Nanobody replacements against a YdhG-like domain from Burkholderiales

The target is a YdhG-like domain-containing protein from Burkholderiales, and the sequence here may be only one domain of it.

Target sequence: MVTLDEAIKWGHLVYLSNGPVLLIRAEESRVLFGFWRGQRLREMDPLLKPGGKYEMATKEFREGDEVNAVLSRRLAKEAVRLNKTLGDPTKL

The site on the target is mixed. Its strands offer a greasy patch built from L13, Y15, L22, I24, V31, F33 and F61, bordered on one side by helix residues A69, S72, R73 and A76. Around this lie a charged loop running from E27 to R30, the nearby R62 and E63, and the N-terminal stretch from M1 to E6.

The binder is a nanobody, which meets its target mainly through three loops, CDR1, CDR2 and CDR3.

Starting binder sequence: QVQLVETGGGLVQPGGSLRLSCTASGFTFKILLATWYRQAPGKQRELVAVIILILGKENYTDSVRGRFTISRDNTKNMVYLQMNSLKPEDTAVYYCNVNPQGSWGQGTQVTVSS

Co-folded model of the target and the binder:
């Protein structure tokens, strides 16, 4: 089972494991779900949109959207594995 | 703007149980992340429990593990904290936060004493 260190910061959650892994941020009409190495996860989830710094990619959930918890856990596990293998995504 | 109302606190003897509720209003989508914090007089607010529904994970601070259970009603914008085997050290004002929006409710007082 993947181990995630939890950090909560100013209205959103940041998970840490050998550097930042993912964030969950609630906005007025959507929830953002993003990964610091999300560009590498796009084969698993093409809805992740590249953008921002580093290799970030995010997707959004709005009212009525389905949440695929199985896919979400698989993305998180792979992101943790990538940090372990490649190091902190915010450092070269 | 999300508004949070915590309820269910009260005075209880050591070993007793309480169930706290958190009602979110002004919220237009499902609860995907929820937390409970507590603050005793003269202490910093501390994390008690978290549920991360998008990942199917929950976690607790060590002092409450095995005694407290965080949960959510999937059909309502409500979050719960079931507190069992209460101790005087659990005395505090309890606050929830739902899909963290940077705002807090007034909290609900829990007092555990003989």
């Amino acid at each position: 089972m993947v181990t995630l260190d939890e950090a909560i910061k100013w209205g959103h959650l940041v998970y840490l494991s050998n550097g930042p892994v993912l964030l969950i941020r609630a906005e007025e009409s959507r929830v953002l779900f993003g990964f610091w190495r999300g560009q590498r996860l796009r084969e698993m989830d093409p809805l992740l949109k590249p953008g921002g710094k580093y290799e970030m990619a995010t997707k959004e959930f709005r009212e009525g959207d389905e949440v695929n918890a199985v896919l979400s856990r698989r993305l998180a596990k792979e992101a943790v594995r990538l940090n372990k293998t490649l190091g902190d995504p915010t450092k070269l | 703007q999300v508004q949070l109302v915590e309820t269910g606190g009260g005075l209880v003897q050591p070993g007793g149980s309480l169930r706290l509720s958190c009602t979110a209003s002004g919220f237009t989508f499902k609860i995907l992340l929820a937390t409970w914090y507590r603050q005793a007089p003269g202490k910093q607010r501390e994390l008690v429990a978290v549920i991360i529904l998008i990942l199917g994970k929950e976690n607790y601070t060590d002092s409450v593990r095995g005694r407290f259970t965080i949960s959510r009603d999937n059909t309502k914008n409500m979050v719960y904290l079931q507190m069992n085997s209460l101790k005087p050290e659990d005395t505090a004002v309890y606050y929830c936060n739902v899909n963290p929006q940077g705002s807090w409710g007034q909290g609900t007082q829990v007092t555990v004493s003989s």

In the starting model, F29 and L32 of CDR1 reach target residues S29, R30, E63, V31 and F61. I54 and L55 of CDR2 cover I24, Y15, F33, F61 and S72, while P100 of CDR3 sits on G11. Every verdict on binding below is a prediction that rests on a modelled interface, and the structures are computed too; nothing has been measured.

The first mutant carries two CDR2 replacements, G56→L and K57→R. Its predicted affinity for the target is similar to that of the parent sequence, which stays unchanged. G56 only grazes target R73, whereas L56 rests on A69; R57 keeps the positive charge of K57 and the same slight contact near V2. Elsewhere, binder N59 gains L4 and F29 loses S29, so the small gains and losses plausibly cancel.

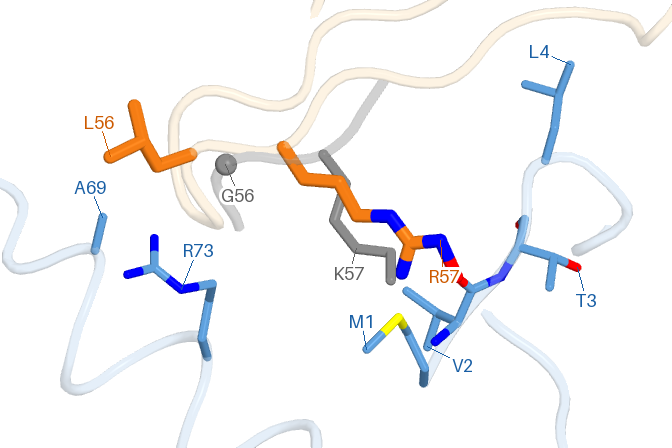
Close-up of G56→L and K57→R, with the old side chains in gray, the new ones in orange and target residues including V2, A69 and R73 in blue. Each close-up shows one of several predicted models, with close polar atoms joined by dashes; the text follows the consensus of the predictions, so the two can differ.

Next comes L55→I, also in CDR2. What it is predicted to do to binding is leave it about as it is, and the parent sequence keeps L55. The leucine lies against target Y15, F33 and S72, while the isoleucine leans on L22 and A76 instead. Both side chains are greasy and equal in size, which probably explains why the change of neighbors costs little.

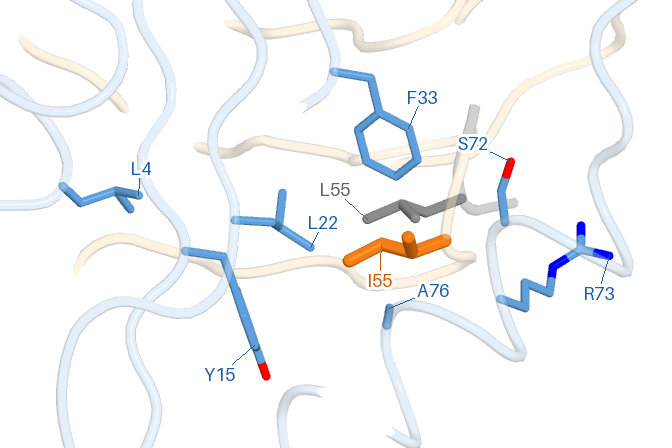
Close-up of L55→I with target residues including Y15, L22, F33, S72 and A76.

Another mutant pairs L53→R in CDR2 with N99→E in CDR3. Put simply, the pair is predicted to make this binder stick to the target less tightly, and neither replacement is kept. L53 lightly touches target A69, and N99 does the same with A26 and V31. With R53 and E99, the model finds no reliable placement. Both newcomers bring charge next to largely nonpolar neighbors, a likely handicap, but the pair cannot be split.

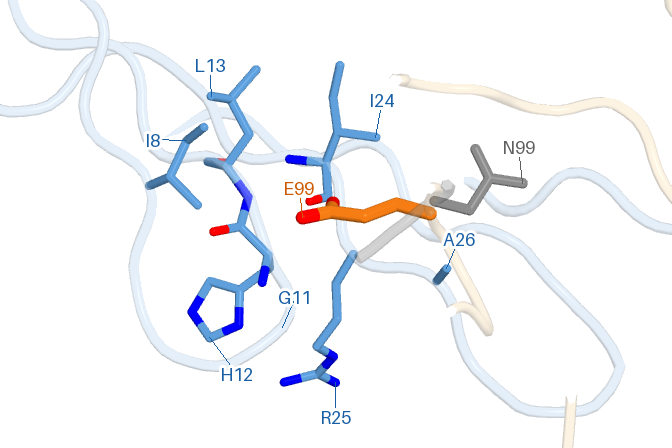
Close-up of N99→E, laid onto the earlier design's pose, with target residues including I8, L13, I24 and A26.

V50→Y and L55→Y change two CDR2 positions together. Set against the parent sequence, this mutant is predicted to bind worse, and it is dropped. V50 sits on target E6, and L55 on Y15, F33 and S72; neither tyrosine is placed with any confidence. Large rings bearing hydroxyls may suit this site less well than plain aliphatic side chains, though which tyrosine does the harm is unknown.

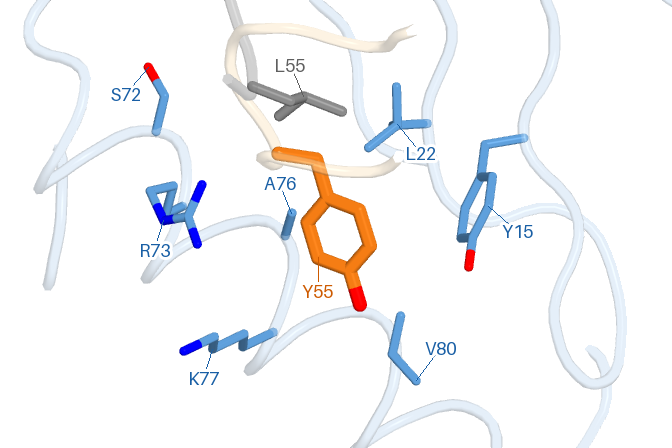
Close-up of L55→Y with target residues including Y15, L22, S72, R73 and A76.

G102→Y adds a large side chain in CDR3. The mutant's predicted affinity is similar to the parent's, and G102 remains. The glycine has no steady contact with the target, and the tyrosine makes only slight contact with W10 and G11. Such a marginal position probably has little influence either way.

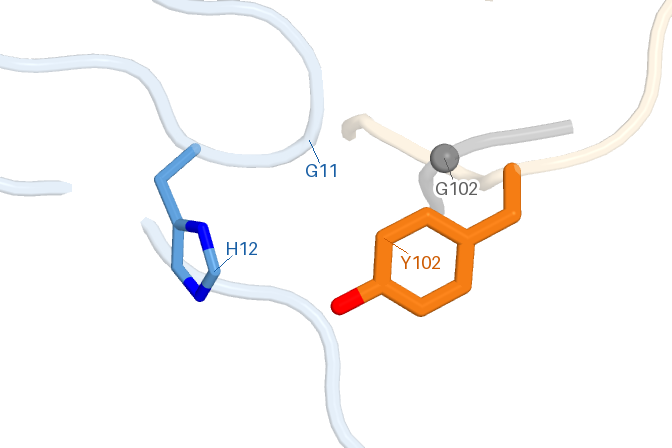
Close-up of G102→Y with target residues G11 and H12.

L55→I now returns together with P100→S in CDR3. What the pair is predicted to do to binding is strengthen it, and both replacements are carried forward. I55 touches target Y15, S72, R73 and A76. P100 sits on G11, whereas S100 rests on H12 and its side chain hydrogen-bonds to the backbone of L13 and I24. Binder K30 also gains V67, and L32 and L33 gain I24, while I54 gives up I24. Since L55→I alone changes little, the serine, or its combination with I55, is the likelier source of the gain; proline has no side-chain group able to form such hydrogen bonds.

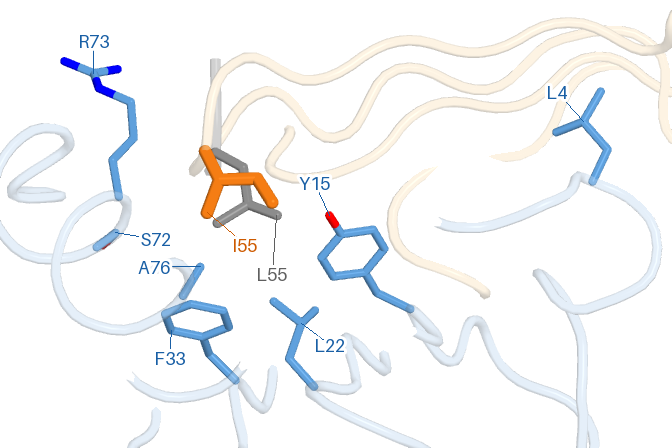
Close-up of L55→I with target residues including Y15, F33, S72, R73 and A76.

The following mutant joins F29→Q in CDR1 to I54→Y in CDR2. Put simply, the two together are predicted to make the binder stick to the target much less tightly, so the parent sequence keeps F29 and I54. F29 lies over target S29, R30, V31, R62 and E63, and I54 fills a space among F33, F61, V67 and S72. Neither new side chain is placed reliably. An aromatic ring is lost at one position and a polar hydroxyl arrives at the other; either could hurt.

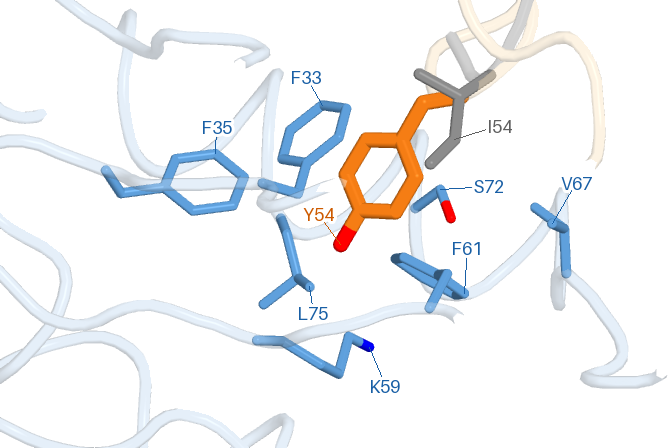
Close-up of I54→Y with target residues including F33, F61, V67 and S72.

I54→Q tests that CDR2 position by itself. Against the parent sequence, the mutant is predicted to be far worse, and I54 stays. The isoleucine's contacts with target F33, F61, V67 and S72 are no longer modelled with confidence once glutamine takes its place. A polar amide is probably a poor match for such greasy surroundings.

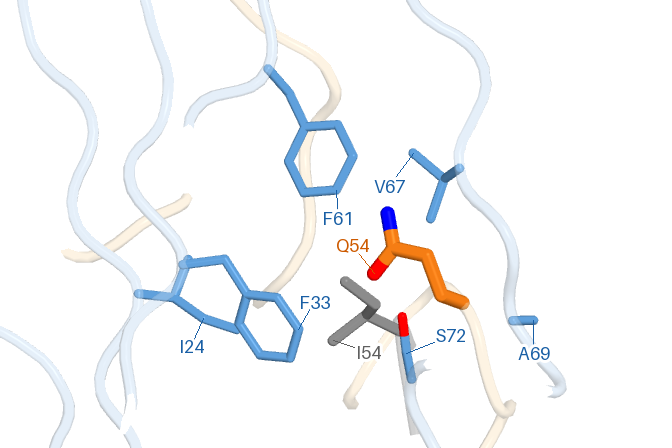
Close-up of I54→Q, laid onto the earlier design's pose, with target residues including F33, F61, V67 and S72.

F29→T in CDR1 is combined with N99→M in CDR3. This mutant's predicted affinity is far lower than the parent's, and neither replacement is retained. F29 covers target S29, R30, V31, R62 and E63; N99 touches A26 and V31 and shares a backbone-to-backbone hydrogen bond with A26. The model loses confidence in both regions. Threonine lacks the broad ring of phenylalanine, which may matter, but the contribution of M99 cannot be separated.

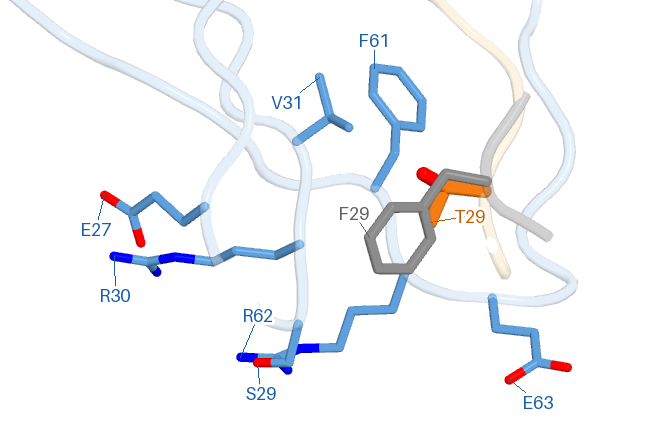
Close-up of F29→T, laid onto the earlier design's pose, with target residues including S29, R30, V31, R62 and E63.

F29→H is a single replacement in CDR1. What it is predicted to do to binding is leave it about the same, and the parent sequence stays as it was. H29 keeps all five of phenylalanine's target neighbors, S29, R30, V31, R62 and E63, and adds a side-chain hydrogen bond to the backbone of S29. Histidine is still aromatic, which plausibly preserves the fit.

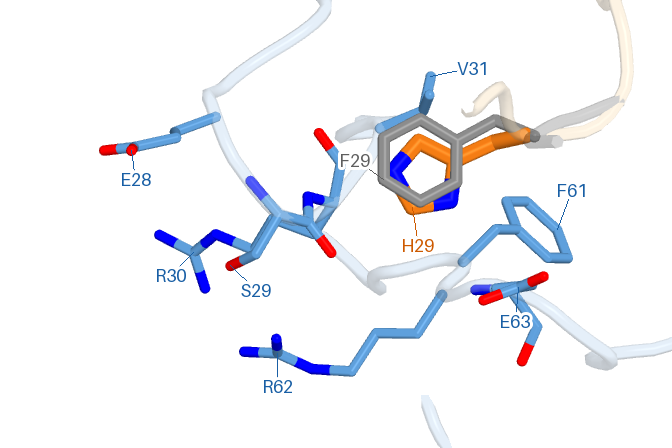
Close-up of F29→H with target residues including S29, R30, V31, R62 and E63.

I55→R places a long, charged side chain in CDR2. Put simply, it is predicted to make this binder stick to the target far less tightly, and I55 is kept. The isoleucine rests on target Y15, S72, R73 and A76, while the arginine has no dependable placement. Its positive charge would lie near that of R73, a probable source of repulsion.

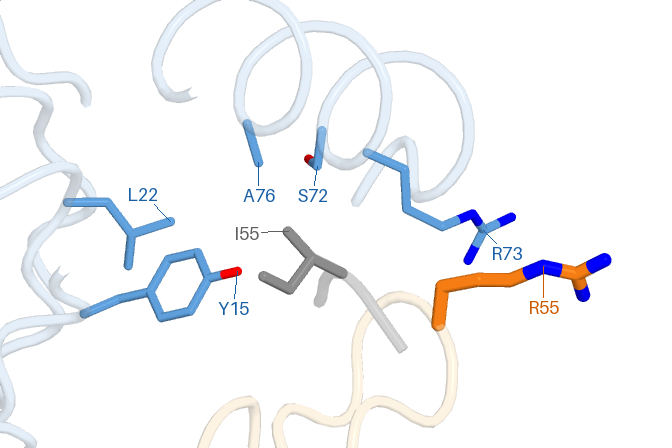
Close-up of I55→R, laid onto the earlier design's pose, with target residues Y15, L22, S72, R73 and A76.

F29→Y in CDR1 and N59→I in CDR2 come as a pair. Compared with the parent sequence, the mutant is predicted to be about equivalent, and neither change is adopted. Y29 keeps target S29, R30, V31 and R62, loses E63 and hydrogen-bonds to the backbone of E27. I59 gives up N59's hydrogen bond to the backbone of V2 and rests on L4. Binder I52 also loses Y15, and S100 loses its bond to I24. Keeping an aromatic ring at position 29 may help to balance these losses.

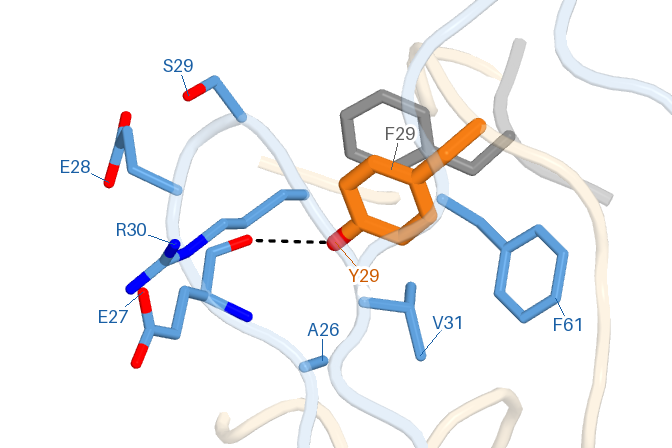
Close-up of F29→Y with target residues including E27, S29, R30 and V31.

I55→T in CDR2 is joined by N99→A in CDR3. The predicted affinity for the target is far lower than the parent's, so I55 and N99 remain. The isoleucine's contacts with target Y15, S72, R73 and A76, and the asparagine's with A26 and V31, are not recovered in any trustworthy form. Both new side chains are smaller, so lost contact area is a reasonable suspicion, though the blame cannot be divided.

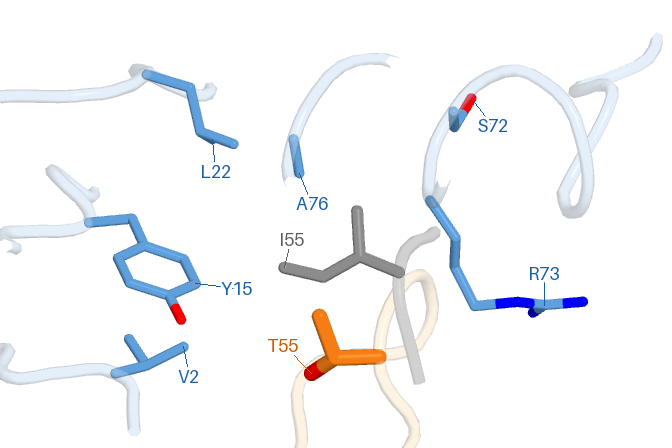
Close-up of I55→T with target residues including Y15, S72, R73 and A76.

I55→H changes the same CDR2 position alone. What it is predicted to do to binding is weaken it greatly, and the parent sequence keeps isoleucine. As before, contact with target Y15, S72, R73 and A76 gives way to an uncertain placement. Histidine's polar ring is probably less at home here than a purely greasy side chain.

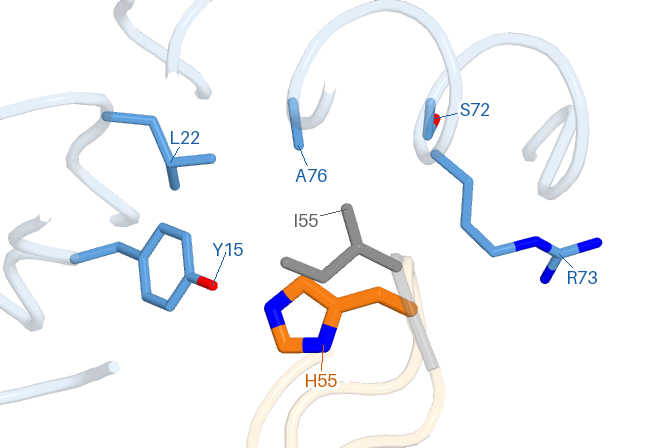
Close-up of I55→H with target residues Y15, L22, S72, R73 and A76.

N99→Y tests the CDR3 asparagine by itself. Put simply, it is predicted to make the binder stick to the target less tightly, and N99 stays. Y99 retains the backbone-to-backbone hydrogen bond with target A26, but its side chain moves to I8 and H12. The whole pose shifts, and binder K30, L32 and I54 lose V67, I24 and S72 respectively. The bulk of the tyrosine may force that shift.

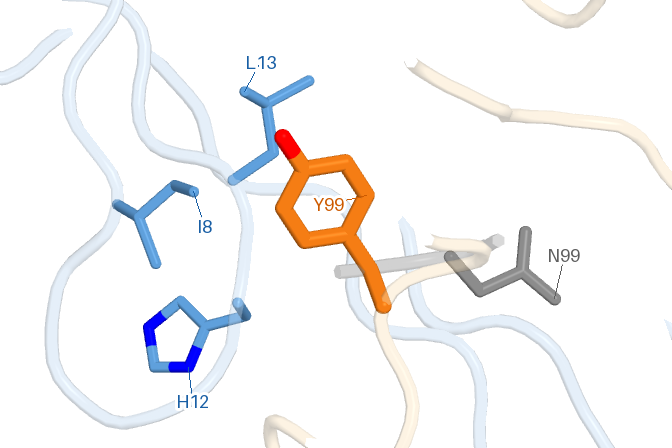
Close-up of N99→Y, with the old binder laid onto the new pose, and target residues I8, H12 and L13.

K57→Y is a single replacement in CDR2. Against the parent sequence, the mutant is predicted to be better, and Y57 is carried forward. K57 merely brushes target Y15. Y57 rests on L4, and its side chain hydrogen-bonds to that residue's backbone and to E6. Nearby, binder V50 gains E6 and Y15, and N59 gains a hydrogen bond to E6. Tyrosine can offer a greasy ring and a polar hydroxyl at once, which probably suits this mixed edge.

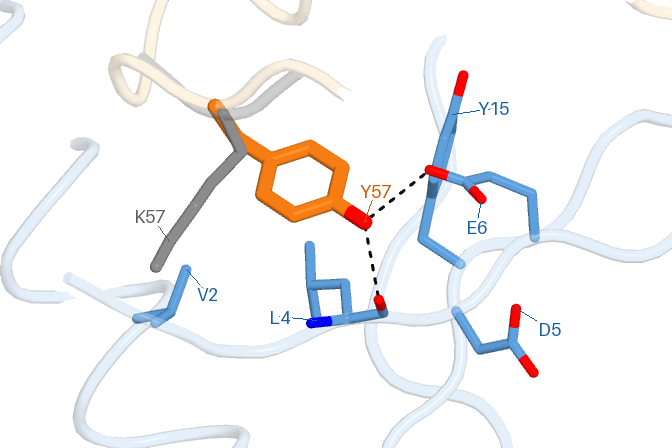
Close-up of K57→Y with target residues including L4, E6 and Y15.

I52→L makes a small change in CDR2. The predicted affinity is similar to that of the parent sequence, which keeps I52. L52 still touches target Y15 and adds I24, while binder L32 loses I24. The two side chains are equally greasy and equal in size, so an even result is unsurprising.

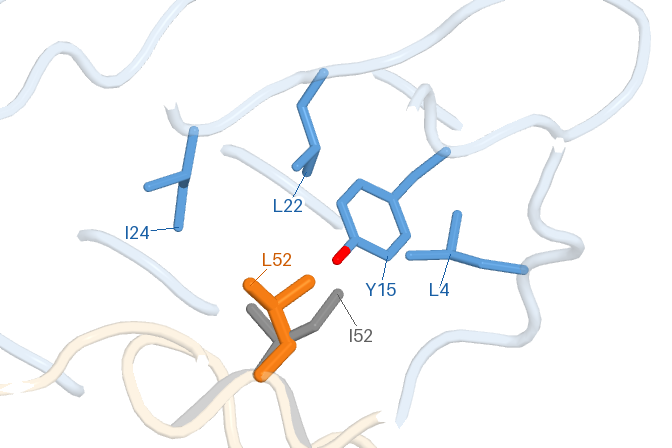
Close-up of I52→L with target residues L4, Y15, L22 and I24.

L33→S replaces a greasy CDR1 residue with a small polar one. What it is predicted to do to binding is strengthen it, and S33 joins the parent sequence. Both the leucine and the serine rest on target I24, so the listed contacts do not explain the gain.

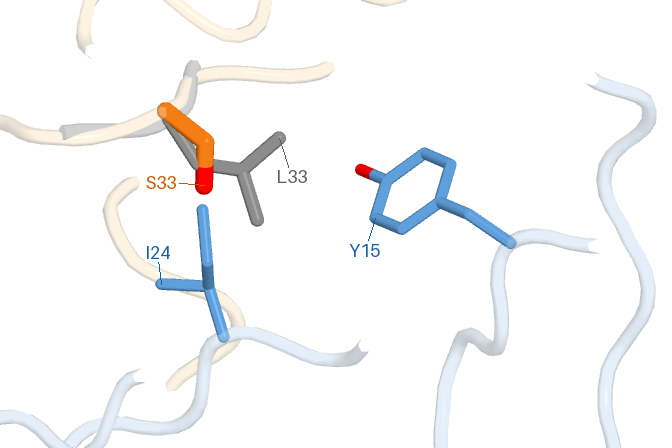
Close-up of L33→S with target residues Y15 and I24.

N59→Q lengthens a CDR2 side chain while keeping its amide. Put simply, it is predicted to make the binder stick to the target far less tightly, and N59 stays. N59 contacts and hydrogen-bonds to target E6; Q59 rests on L4 instead. Binder V50 and L47 also lose E6, and S33 loses I24, although V50 gains L4 and L13 and I55 gains Y15. The extra length probably pulls the amide out of register with E6, but the contacts alone do not account for so large a drop.

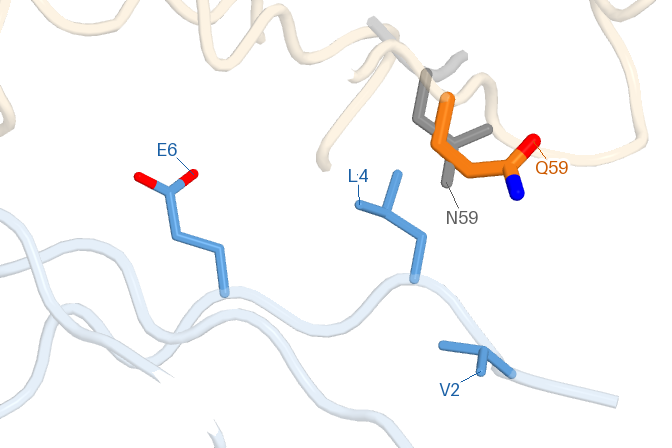
Close-up of N59→Q with target residues V2, L4 and E6.

The best design overall carries L33→S, L55→I, K57→Y and P100→S. It is predicted to bind far better than the starting binder, through an interface modelled with confidence.

Final binder sequence: QVQLVETGGGLVQPGGSLRLSCTASGFTFKILSATWYRQAPGKQRELVAVIILIIGYENYTDSVRGRFTISRDNTKNMVYLQMNSLKPEDTAVYYCNVNSQGSWGQGTQVTVSS

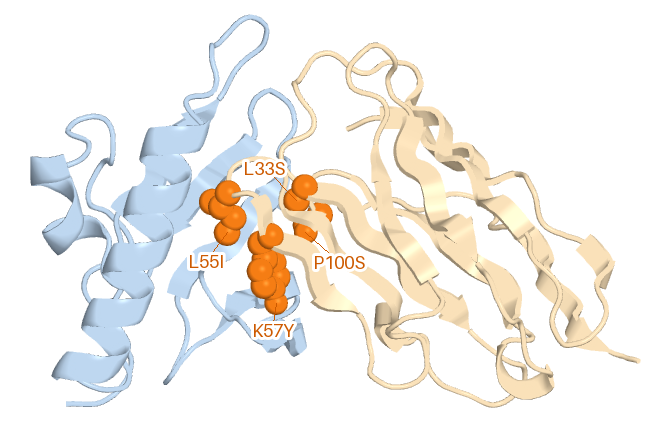
The whole final complex, with the target in pale blue, the binder in pale orange and the side chains that differ from the start as orange spheres.

Taken together, the predictions favor a binder with a greasy center and well-placed polar groups around it. Position 54 wants isoleucine among target F33, F61 and V67: glutamine alone is predicted to be very damaging, and tyrosine fails in a pair. Position 55, beside S72, R73 and A76, accepts leucine or isoleucine but not arginine or histidine; threonine and tyrosine also do badly, though only alongside other changes. Position 52, against Y15, takes isoleucine or leucine equally well.

Over the charged loop from E28 to R30, position 29 favors an aromatic side chain. Phenylalanine and histidine are predicted to be equivalent, and tyrosine is tolerated in a pair, whereas glutamine and threonine appear only in failing pairs. At the N-terminal edge, tyrosine at 57 serves L4 and E6, and asparagine at 59 should then be left alone, since even glutamine is predicted to cost a great deal. Isoleucine at 59 was tolerated only before Y57 was present, and together with another change.

In CDR3, N99 is best kept beside A26 and V31. Tyrosine there is predicted to weaken binding, and the other substitutes fail only in pairs. Serine at 100 looks useful for its hydrogen bonding to the target backbone, but it was never tested apart from I55. Serine at 33 is favored for reasons the contacts leave open. Above all, the predictions advise against placing charged or polar side chains at 54 and 55, in the greasy middle of the site.